The target is NapD from Reinekea, a member of the chaperone family that assists the maturation of periplasmic nitrate reductase. The site is a face of its β-sheet, with hydrophobic side chains in the middle and charged ones around the rim.

Target sequence: MKNAVKVTPRQEEEHIVSVIVHVLPEHRLSVIQGMAQLTGVEIVADDAQGKSVLLISAPTAREVMVQIEIIQAMDGVLSAAMIAHHTESADSLNETIETPEGLTVQVAEQ

Starting binder: MSEEEERERRWRMIRDILALIGLIYLFADIVYELIKSPGTNPEARREIRERPNDIGGKLIERLIEILREAEAQ

The predicted pose of the binder on its target:
């Protein structure tokens, strides 16, 4: 047992998703400010047409979906769609899964 | 390098790759719009030209960060 290695009894994991958000241009700035306040949400890029690229991370897929739902409910948000999803397991089992040969997060079965 | 430091670097690289995927997706959407409407009015043409440069710049920045992190290992 390396120093803190206890069994991996918890389902500690990290979910991270790439999300595309489309906002009415007149609401763009207010939505960007609102998204910047959300936990686990990083705004990668936005443009004047109201499209934004986000990274959302959380310990569970449900928490990621909650953040997406919050964004979808903001005034002026036309859509928020997940385009890629990666799960990192704390137990590190099946790391072959995290970076499987040939298939990466792009296989998030979109 | 300790195992935790290596895990943190891997996590950062994963985040950077996912961000890059999103930027590529947005860039492809912009390019598609440019191809679909090649003869638009001057105002729309100017806006379309400026959009790709902004997103393209962010793409390059993220790619450089990924490469820098890979070399720092």

The binder is a 73-residue miniprotein. Its first helix lies across the target's Ile16, Val44, Val53, Leu55 and Ile83, with Glu14, Glu42 and Glu88 toward one end and Lys51 at the other. Its second helix reaches the edge of the site, around the target's Ala45 and Asp47. All structures and binding outcomes here are computational estimates, and none has been measured.

## Variant 1: positions 18 and 29

With isoleucine in place of Leu18 and glutamate in place of Asp29, predicted binding is improved. The binder settles into a shifted pose. Leu18 packed against the target's Ile16, whereas Ile18 also reaches Val17, Ser18, Leu55, Ala84 and His86, keeping the backbone hydrogen bond to Ser18. The longer Glu29 retains the salt bridge to the target's Lys51 and adds a hydrogen bond to His22. Binder Leu26 also picks up the target's Ile20 and Ser52. Either change could be responsible, and both enter the working design.

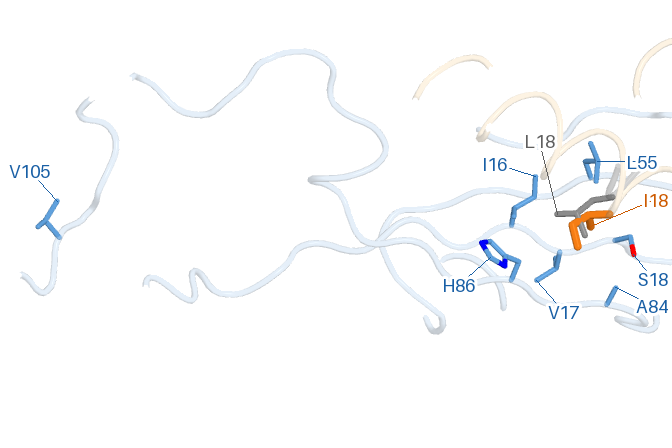
Isoleucine in place of Leu18 near the target's Ile16, Ser18, Leu55 and His86, with the old side chain gray, the new one orange and target residues blue. These views use one predicted model apiece and draw its polar contacts as dashes; the text counts only contacts that most of the models share.

## Variant 2: positions 37, 47 and 48

Threonine in place of Ser37, aspartate in place of Glu47 and leucine in place of Ile48 leave predicted binding essentially unchanged. These binder positions, in the loop and second helix, make no lasting contact with the target before or after, which probably explains the indifference. The changes are not kept.

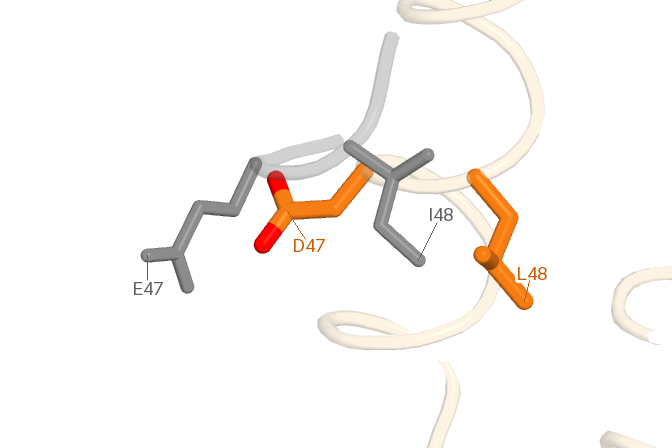
Aspartate in place of Glu47 and leucine in place of Ile48, with the old binder overlaid on the new pose and no target residue near enough to draw.

## Variant 3: positions 10, 15, 21 and 29

This variant has glutamine in place of Arg10, lysine in place of Arg15, leucine in place of Ile21 and threonine in place of Glu29. It is predicted to bind far worse and cannot be placed reliably on the target. Arg15 had packed on the target's Ile16 and Leu55 while pairing with Glu42, and Glu29 had engaged His22 and Lys51. Disturbing polar anchors at both ends of the helix may be too much, though no single change can be blamed.

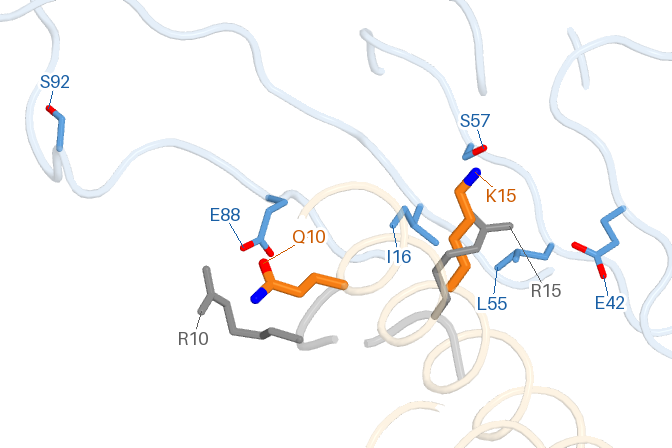
Lysine in place of Arg15 and glutamine in place of Arg10, with the target's Ile16, Glu42, Leu55 and Glu88.

## Variant 4: positions 8, 23 and 29

Asparagine in place of Glu8, valine in place of Leu23 and tyrosine in place of Glu29 are predicted to diminish binding sharply. No dependable pose emerges. Glu8 had no stable contact, so suspicion falls on the others: valine has less reach toward the target's Val44, and tyrosine offers no negative charge to its Lys51.

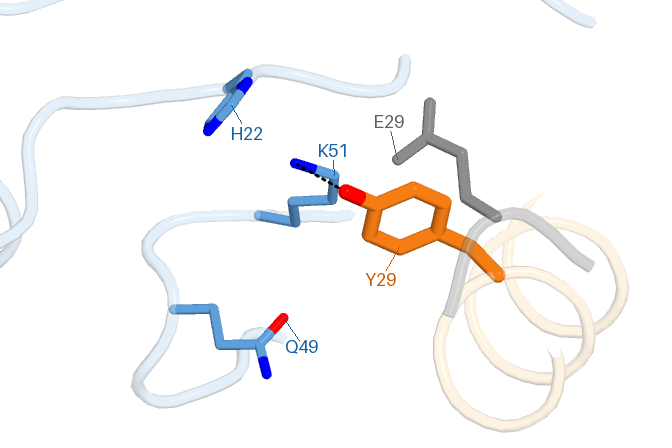
Tyrosine in place of Glu29, with the target's His22, Gln49 and Lys51.

## Variant 5: positions 26 and 33

With asparagine in place of Leu26 and alanine in place of Glu33, predicted binding is greatly reduced. The pose becomes uncertain. Leu26 had nestled among the target's Ile20, Lys51, Ser52 and Val53, a largely greasy spot where an amide would probably be poorly satisfied. Alanine also removes the acid that paired with that same lysine.

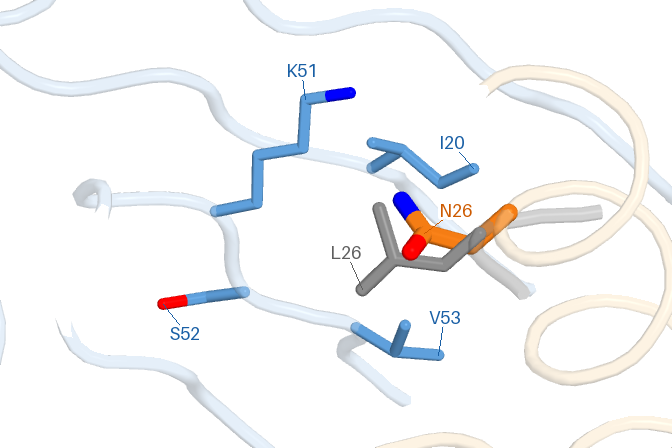
Asparagine in place of Leu26, with the target's Ile20, Lys51, Ser52 and Val53.

## Variant 6: positions 14, 22 and 26

Here the binder carries serine in place of Ile14, threonine in place of Gly22 and tryptophan in place of Leu26, and is predicted to bind much worse. There is no trustworthy pose to inspect. Gly22 had sat just above the target's Ser18, Ile20, Val53 and Ile83, so a side chain there, like the large indole at 26, could prop the helix off the sheet. Serine also gives up the bulk that rested on the target's His86.

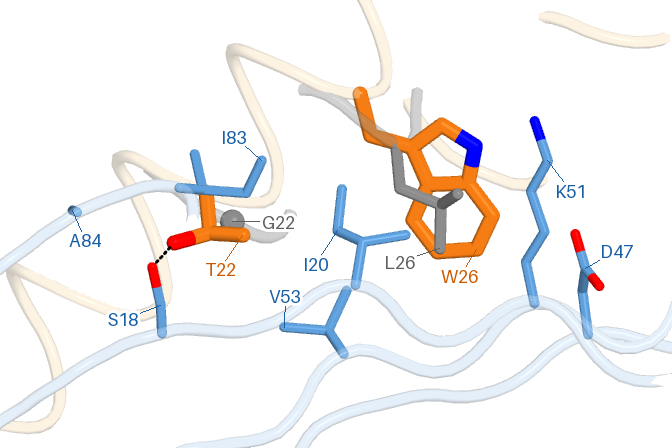
Tryptophan in place of Leu26 and threonine in place of Gly22, with the target's Ser18, Ile20, Val53 and Ile83.

## Variant 7: positions 25 and 62

Predicted binding is about the same with asparagine in place of Tyr25 and tryptophan in place of Arg62. Asn25 still meets the target's Ile83 but loses Ile20, while Trp62 trades a salt bridge to Glu42 for packing on Val44. Elsewhere, binder Arg10 pairs with the target's Glu88, and binder Leu23 reaches Val53. Gains and losses may cancel, and the working design stays as it is.

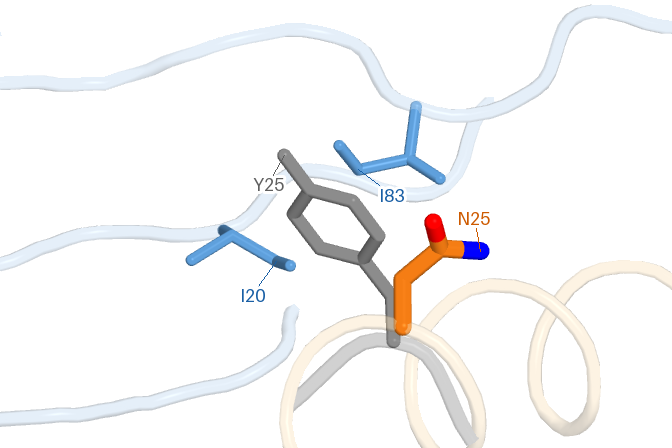
Asparagine in place of Tyr25, with the target's Ile20 and Ile83.

## Variant 8: positions 25 and 26

Leucine in place of Tyr25 and methionine in place of Leu26 reduce predicted binding. Both new side chains lose the target's Ile20. Leu25 keeps Ile83, and Met26, while holding Lys51 and Val53, extends toward Asp46 and Asp47, less natural partners for a nonpolar chain. Since variant 7 tolerated a smaller residue at 25, methionine is the likelier cause.

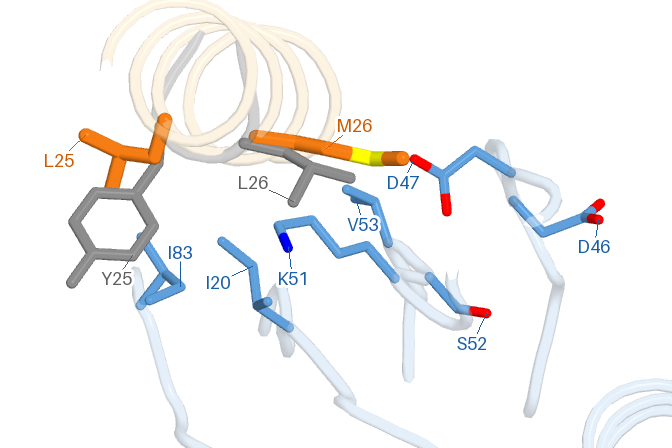
Methionine in place of Leu26 and leucine in place of Tyr25, with the target's Ile20, Asp46, Asp47, Val53 and Ile83.

## Variant 9: positions 4 and 21

Isoleucine in place of Glu4 and methionine in place of Ile21 make no real difference to predicted binding. Position 4 stays clear of the target, and Met21 rests on the target's Ala84 as isoleucine did, apparently an even exchange. Neither change is adopted.

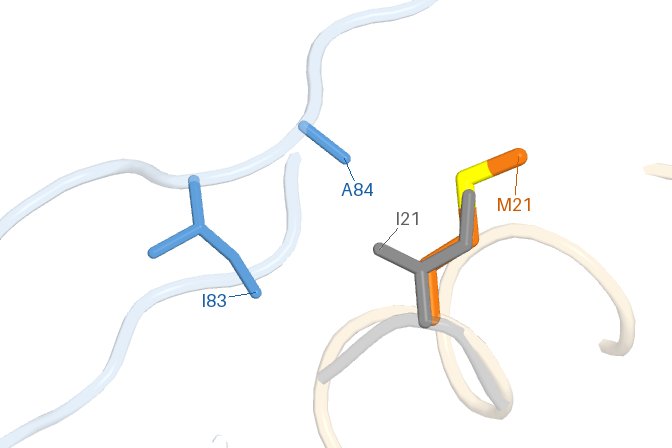
Methionine in place of Ile21, with the target's Ile83 and Ala84.

## Variant 10: positions 23 and 58

With tyrosine in place of Leu23 and methionine in place of Lys58, the binder is predicted to bind worse. Tyr23 packs on the target's Val44 and Ala45 and hydrogen-bonds to the Val44 backbone, but Met58 only grazes Ala45, where lysine had packed. Binder Ala19 loses the target's Val44, and binder Leu26 loses Ile20 and Ser52. The ring may win its own contacts at the expense of the helix's overall seating.

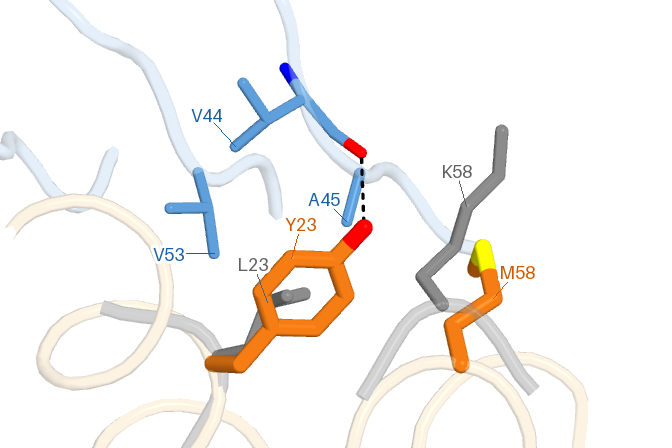
Tyrosine in place of Leu23 and methionine in place of Lys58, with the target's Val44, Ala45 and Val53.

## Variant 11: positions 4, 11, 30 and 71

Alanine in place of Glu4, arginine in place of Trp11, leucine in place of Ile30 and alanine in place of Glu71 are predicted to boost binding. Trp11 had spread over the target's Glu14, Ile16, Glu88 and Leu93. Arg11 concentrates on Glu14 and forms a salt bridge, while neighbouring Arg10 pairs with Glu88. Leu30 gives up a contact with the target's Lys51, and positions 4 and 71 remain off the interface. Positive charge plausibly suits this acidic rim, although the arginine is not tested alone. All four changes join the working design.

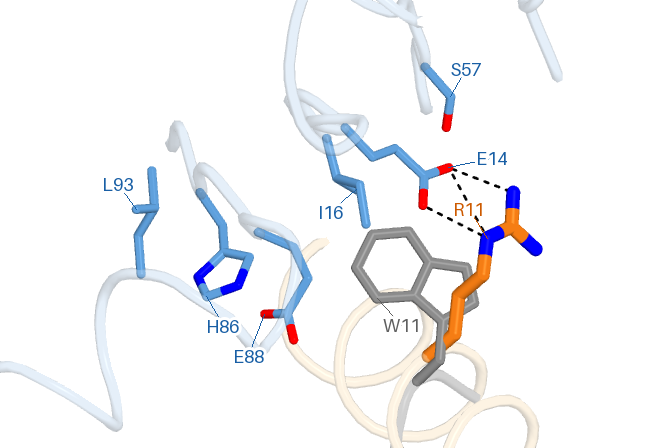
Arginine in place of Trp11, with the target's Glu14, Ile16, Glu88 and Leu93.

## Variant 12: positions 11, 19 and 29

Predicted binding is severely reduced by alanine in place of Arg11, asparagine in place of Ala19 and glutamine in place of Glu29. The binder no longer adopts a convincing pose. The changes remove the charges that paired with the target's Glu14 and Lys51, and put a larger, polar group where Ala19 fitted against Val44. Any of these could contribute.

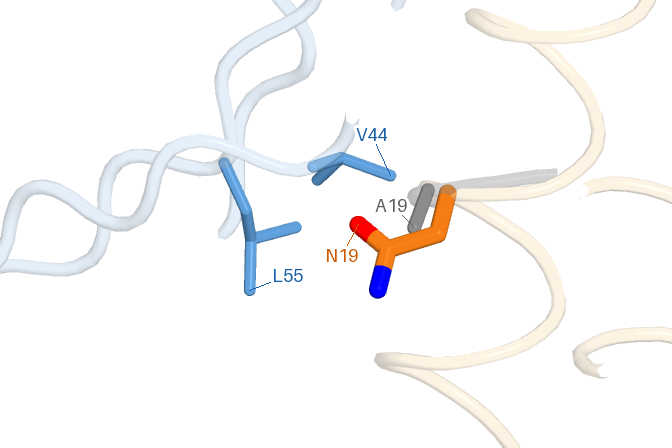
Asparagine in place of Ala19, with the target's Val44 and Leu55.

## Variant 13: positions 15 and 29

A binder with asparagine in place of Arg15 and glutamine in place of Glu29 is predicted to bind worse. Short Asn15 still touches the target's Leu55 but loses Ile16, the Glu42 salt bridge and a hydrogen bond to Ser57. Gln29 holds the target's Lys51 by a neutral hydrogen bond. The pose survives, suggesting that Gln29 alone does not account for the previous variant's result.

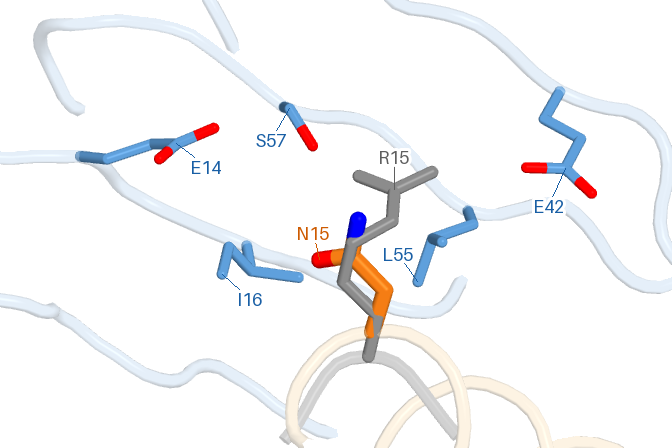
Asparagine in place of Arg15, with the target's Ile16, Glu42, Leu55 and Ser57.

## Variant 14: positions 14 and 58

Asparagine in place of Ile14 and valine in place of Lys58 diminish predicted binding. Asn14 stays against the target's His86 and gains hydrogen bonds to it and to Glu88, but binder Arg10 loses its salt bridge with that glutamate. Val58 packs on the target's Ala45 as lysine did. The new hydrogen bonds may be poor compensation for an ion pair and a hydrophobic side chain.

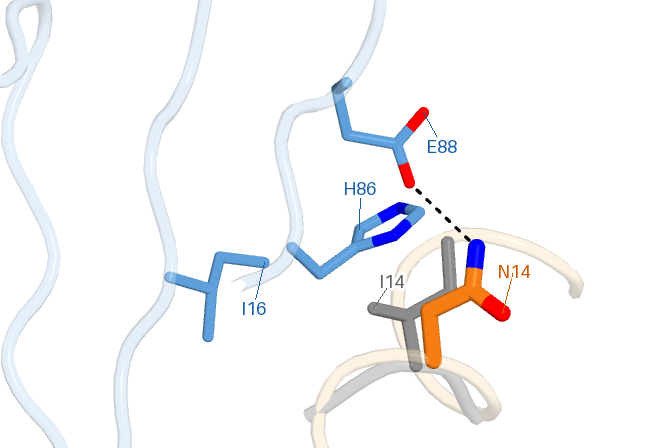
Asparagine in place of Ile14, with the target's Ile16, His86 and Glu88.

## Variant 15: positions 21 and 33

With leucine in place of Ile21 and alanine in place of Glu33, predicted binding is reduced. Leu21 keeps the contact with the target's Ala84, whereas Ala33 cannot reach Lys51, making the missing salt bridge the simplest explanation. Because Ala33 permits a pose here, Asn26 probably contributed to the heavier loss in variant 5.

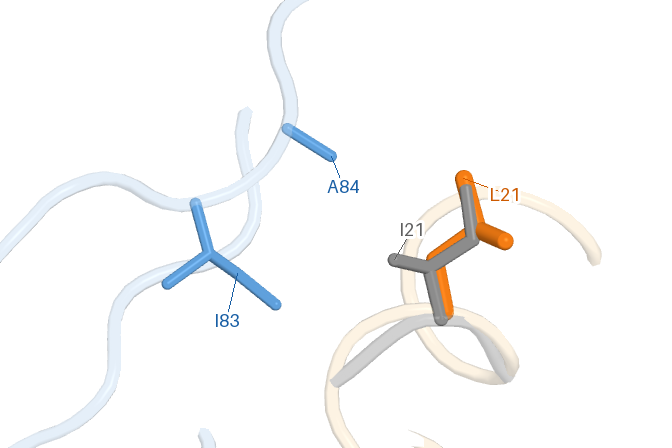
Leucine in place of Ile21, with the target's Ile83 and Ala84.

## Variant 16: positions 10 and 23

The variant with histidine in place of Arg10 and isoleucine in place of Leu23 is predicted to bind worse. His10 hydrogen-bonds to the target's Glu88, but this mostly neutral ring no longer makes a salt bridge. Ile23 still packs on the target's Val44, so the contacts point to the lost charge, though a cost from the differently branched side chain remains possible.

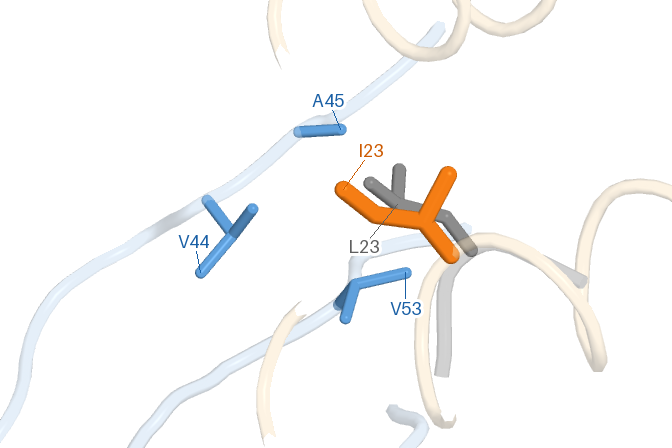
Isoleucine in place of Leu23, with the target's Val44, Ala45 and Val53.

## Variant 17: positions 14, 15, 21 and 60

Arginine in place of Ile14, methionine in place of Arg15, leucine in place of Ile21 and threonine in place of Ile60 greatly reduce predicted binding. Arg14 leaves the target's His86 for Glu88 and Ser92. Met15 preserves packing on Ile16 and Leu55 but forfeits the polar links to Glu42 and Ser57. Leu21 stays on the target's Ala84, which binder Ile18 now loses. Position 60 is off the interface, though a polar residue might unsettle the binder's fold. The new salt bridge from Arg14 does not appear to offset these losses.

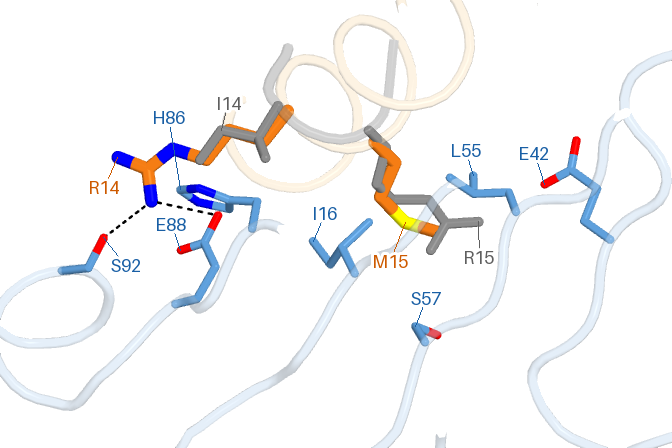
Methionine in place of Arg15 and arginine in place of Ile14, with the target's Glu42, Ser57, His86 and Glu88.

## Variant 18: positions 23 and 33

With alanine in place of Leu23 and glutamine in place of Glu33, the binder is predicted to bind far worse. Its placement becomes unreliable. Glutamine removes a charge facing the target's Lys51, but variant 15 lost that charge and kept its pose. This implicates Ala23, which is probably too small to cover the target's Val44.

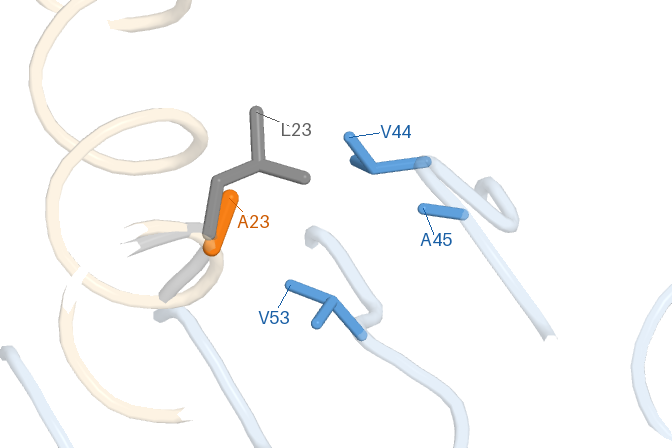
Alanine in place of Leu23, with the target's Val44, Ala45 and Val53.

## Variant 19: positions 52, 54 and 62

Isoleucine in place of Pro52, isoleucine in place of Asp54 and histidine in place of Arg62 improve predicted binding greatly. Neither isoleucine makes a lasting target contact. His62 gives up the salt bridge to the target's Glu42 and merely brushes Val44, and binder Leu26 loses the target's Ile20 and Ser52. The contacts do not explain the gain. Replacing proline might steady the second helix, and removing Asp54 might ease repulsion from the target's nearby Asp46, but both ideas are conjecture. All three changes are kept.

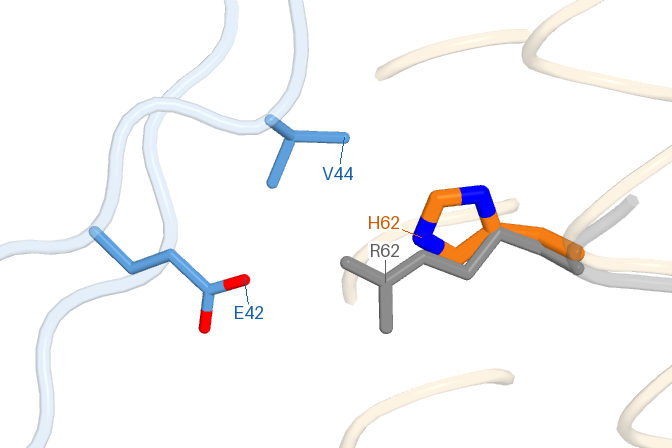
Histidine in place of Arg62, with the target's Glu42 and Val44.

## The resulting design

The best design combines the changes of variants 1, 11 and 19. It is predicted to bind far better than the starting binder, with a confidently modelled interface.

Final binder: MSEAEERERRRRMIRDIIALIGLIYLFAELVYELIKSPGTNPEARREIRERINIIGGKLIEHLIEILREAAAQ

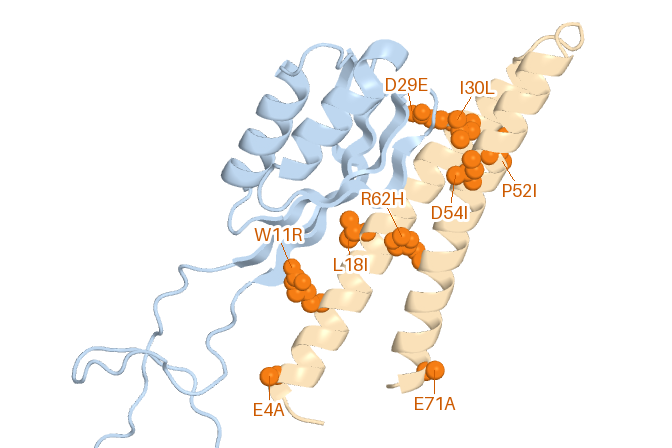
The whole final complex, with the target pale blue, the binder pale orange and side chains that differ from the start as orange spheres.

## What this target wants

The predictions favor a helix with a closely fitting hydrophobic middle. Binder Ile18 sits among the target's Ile16, Leu55, Ala84 and His86, with Ile14 on His86, Leu23 on Val44 and Leu26 on Val53 and Lys51. Small Ala19 and Gly22 appear to let the helix lie close to the sheet. There is some latitude at binder positions 21 and 25, where methionine and asparagine, respectively, are tolerated.

At the ends, the predictions favor complementary charges. Binder arginines at 10, 11 and 15 meet the target's Glu88, Glu14 and Glu42, with Arg15 also supplying packing and a hydrogen bond to Ser57. Binder glutamates at 29 and 33 share the target's Lys51. On the second helix, binder Arg51 pairs with the target's Asp47 and Lys58 rests on Ala45, while Ile52, Ile54 and His62 are favored as a set despite little direct contact.

Since changes came in groups, the cautions are inferences. The predictions argue against neutralizing the first helix's paired charges, enlarging binder positions 19 or 22, putting polar residues at 14 or 26, and making the leucines at 23 and 26 much smaller or larger. An added hydrogen bond or salt bridge is no assurance of better predicted binding when it disturbs the fit around it.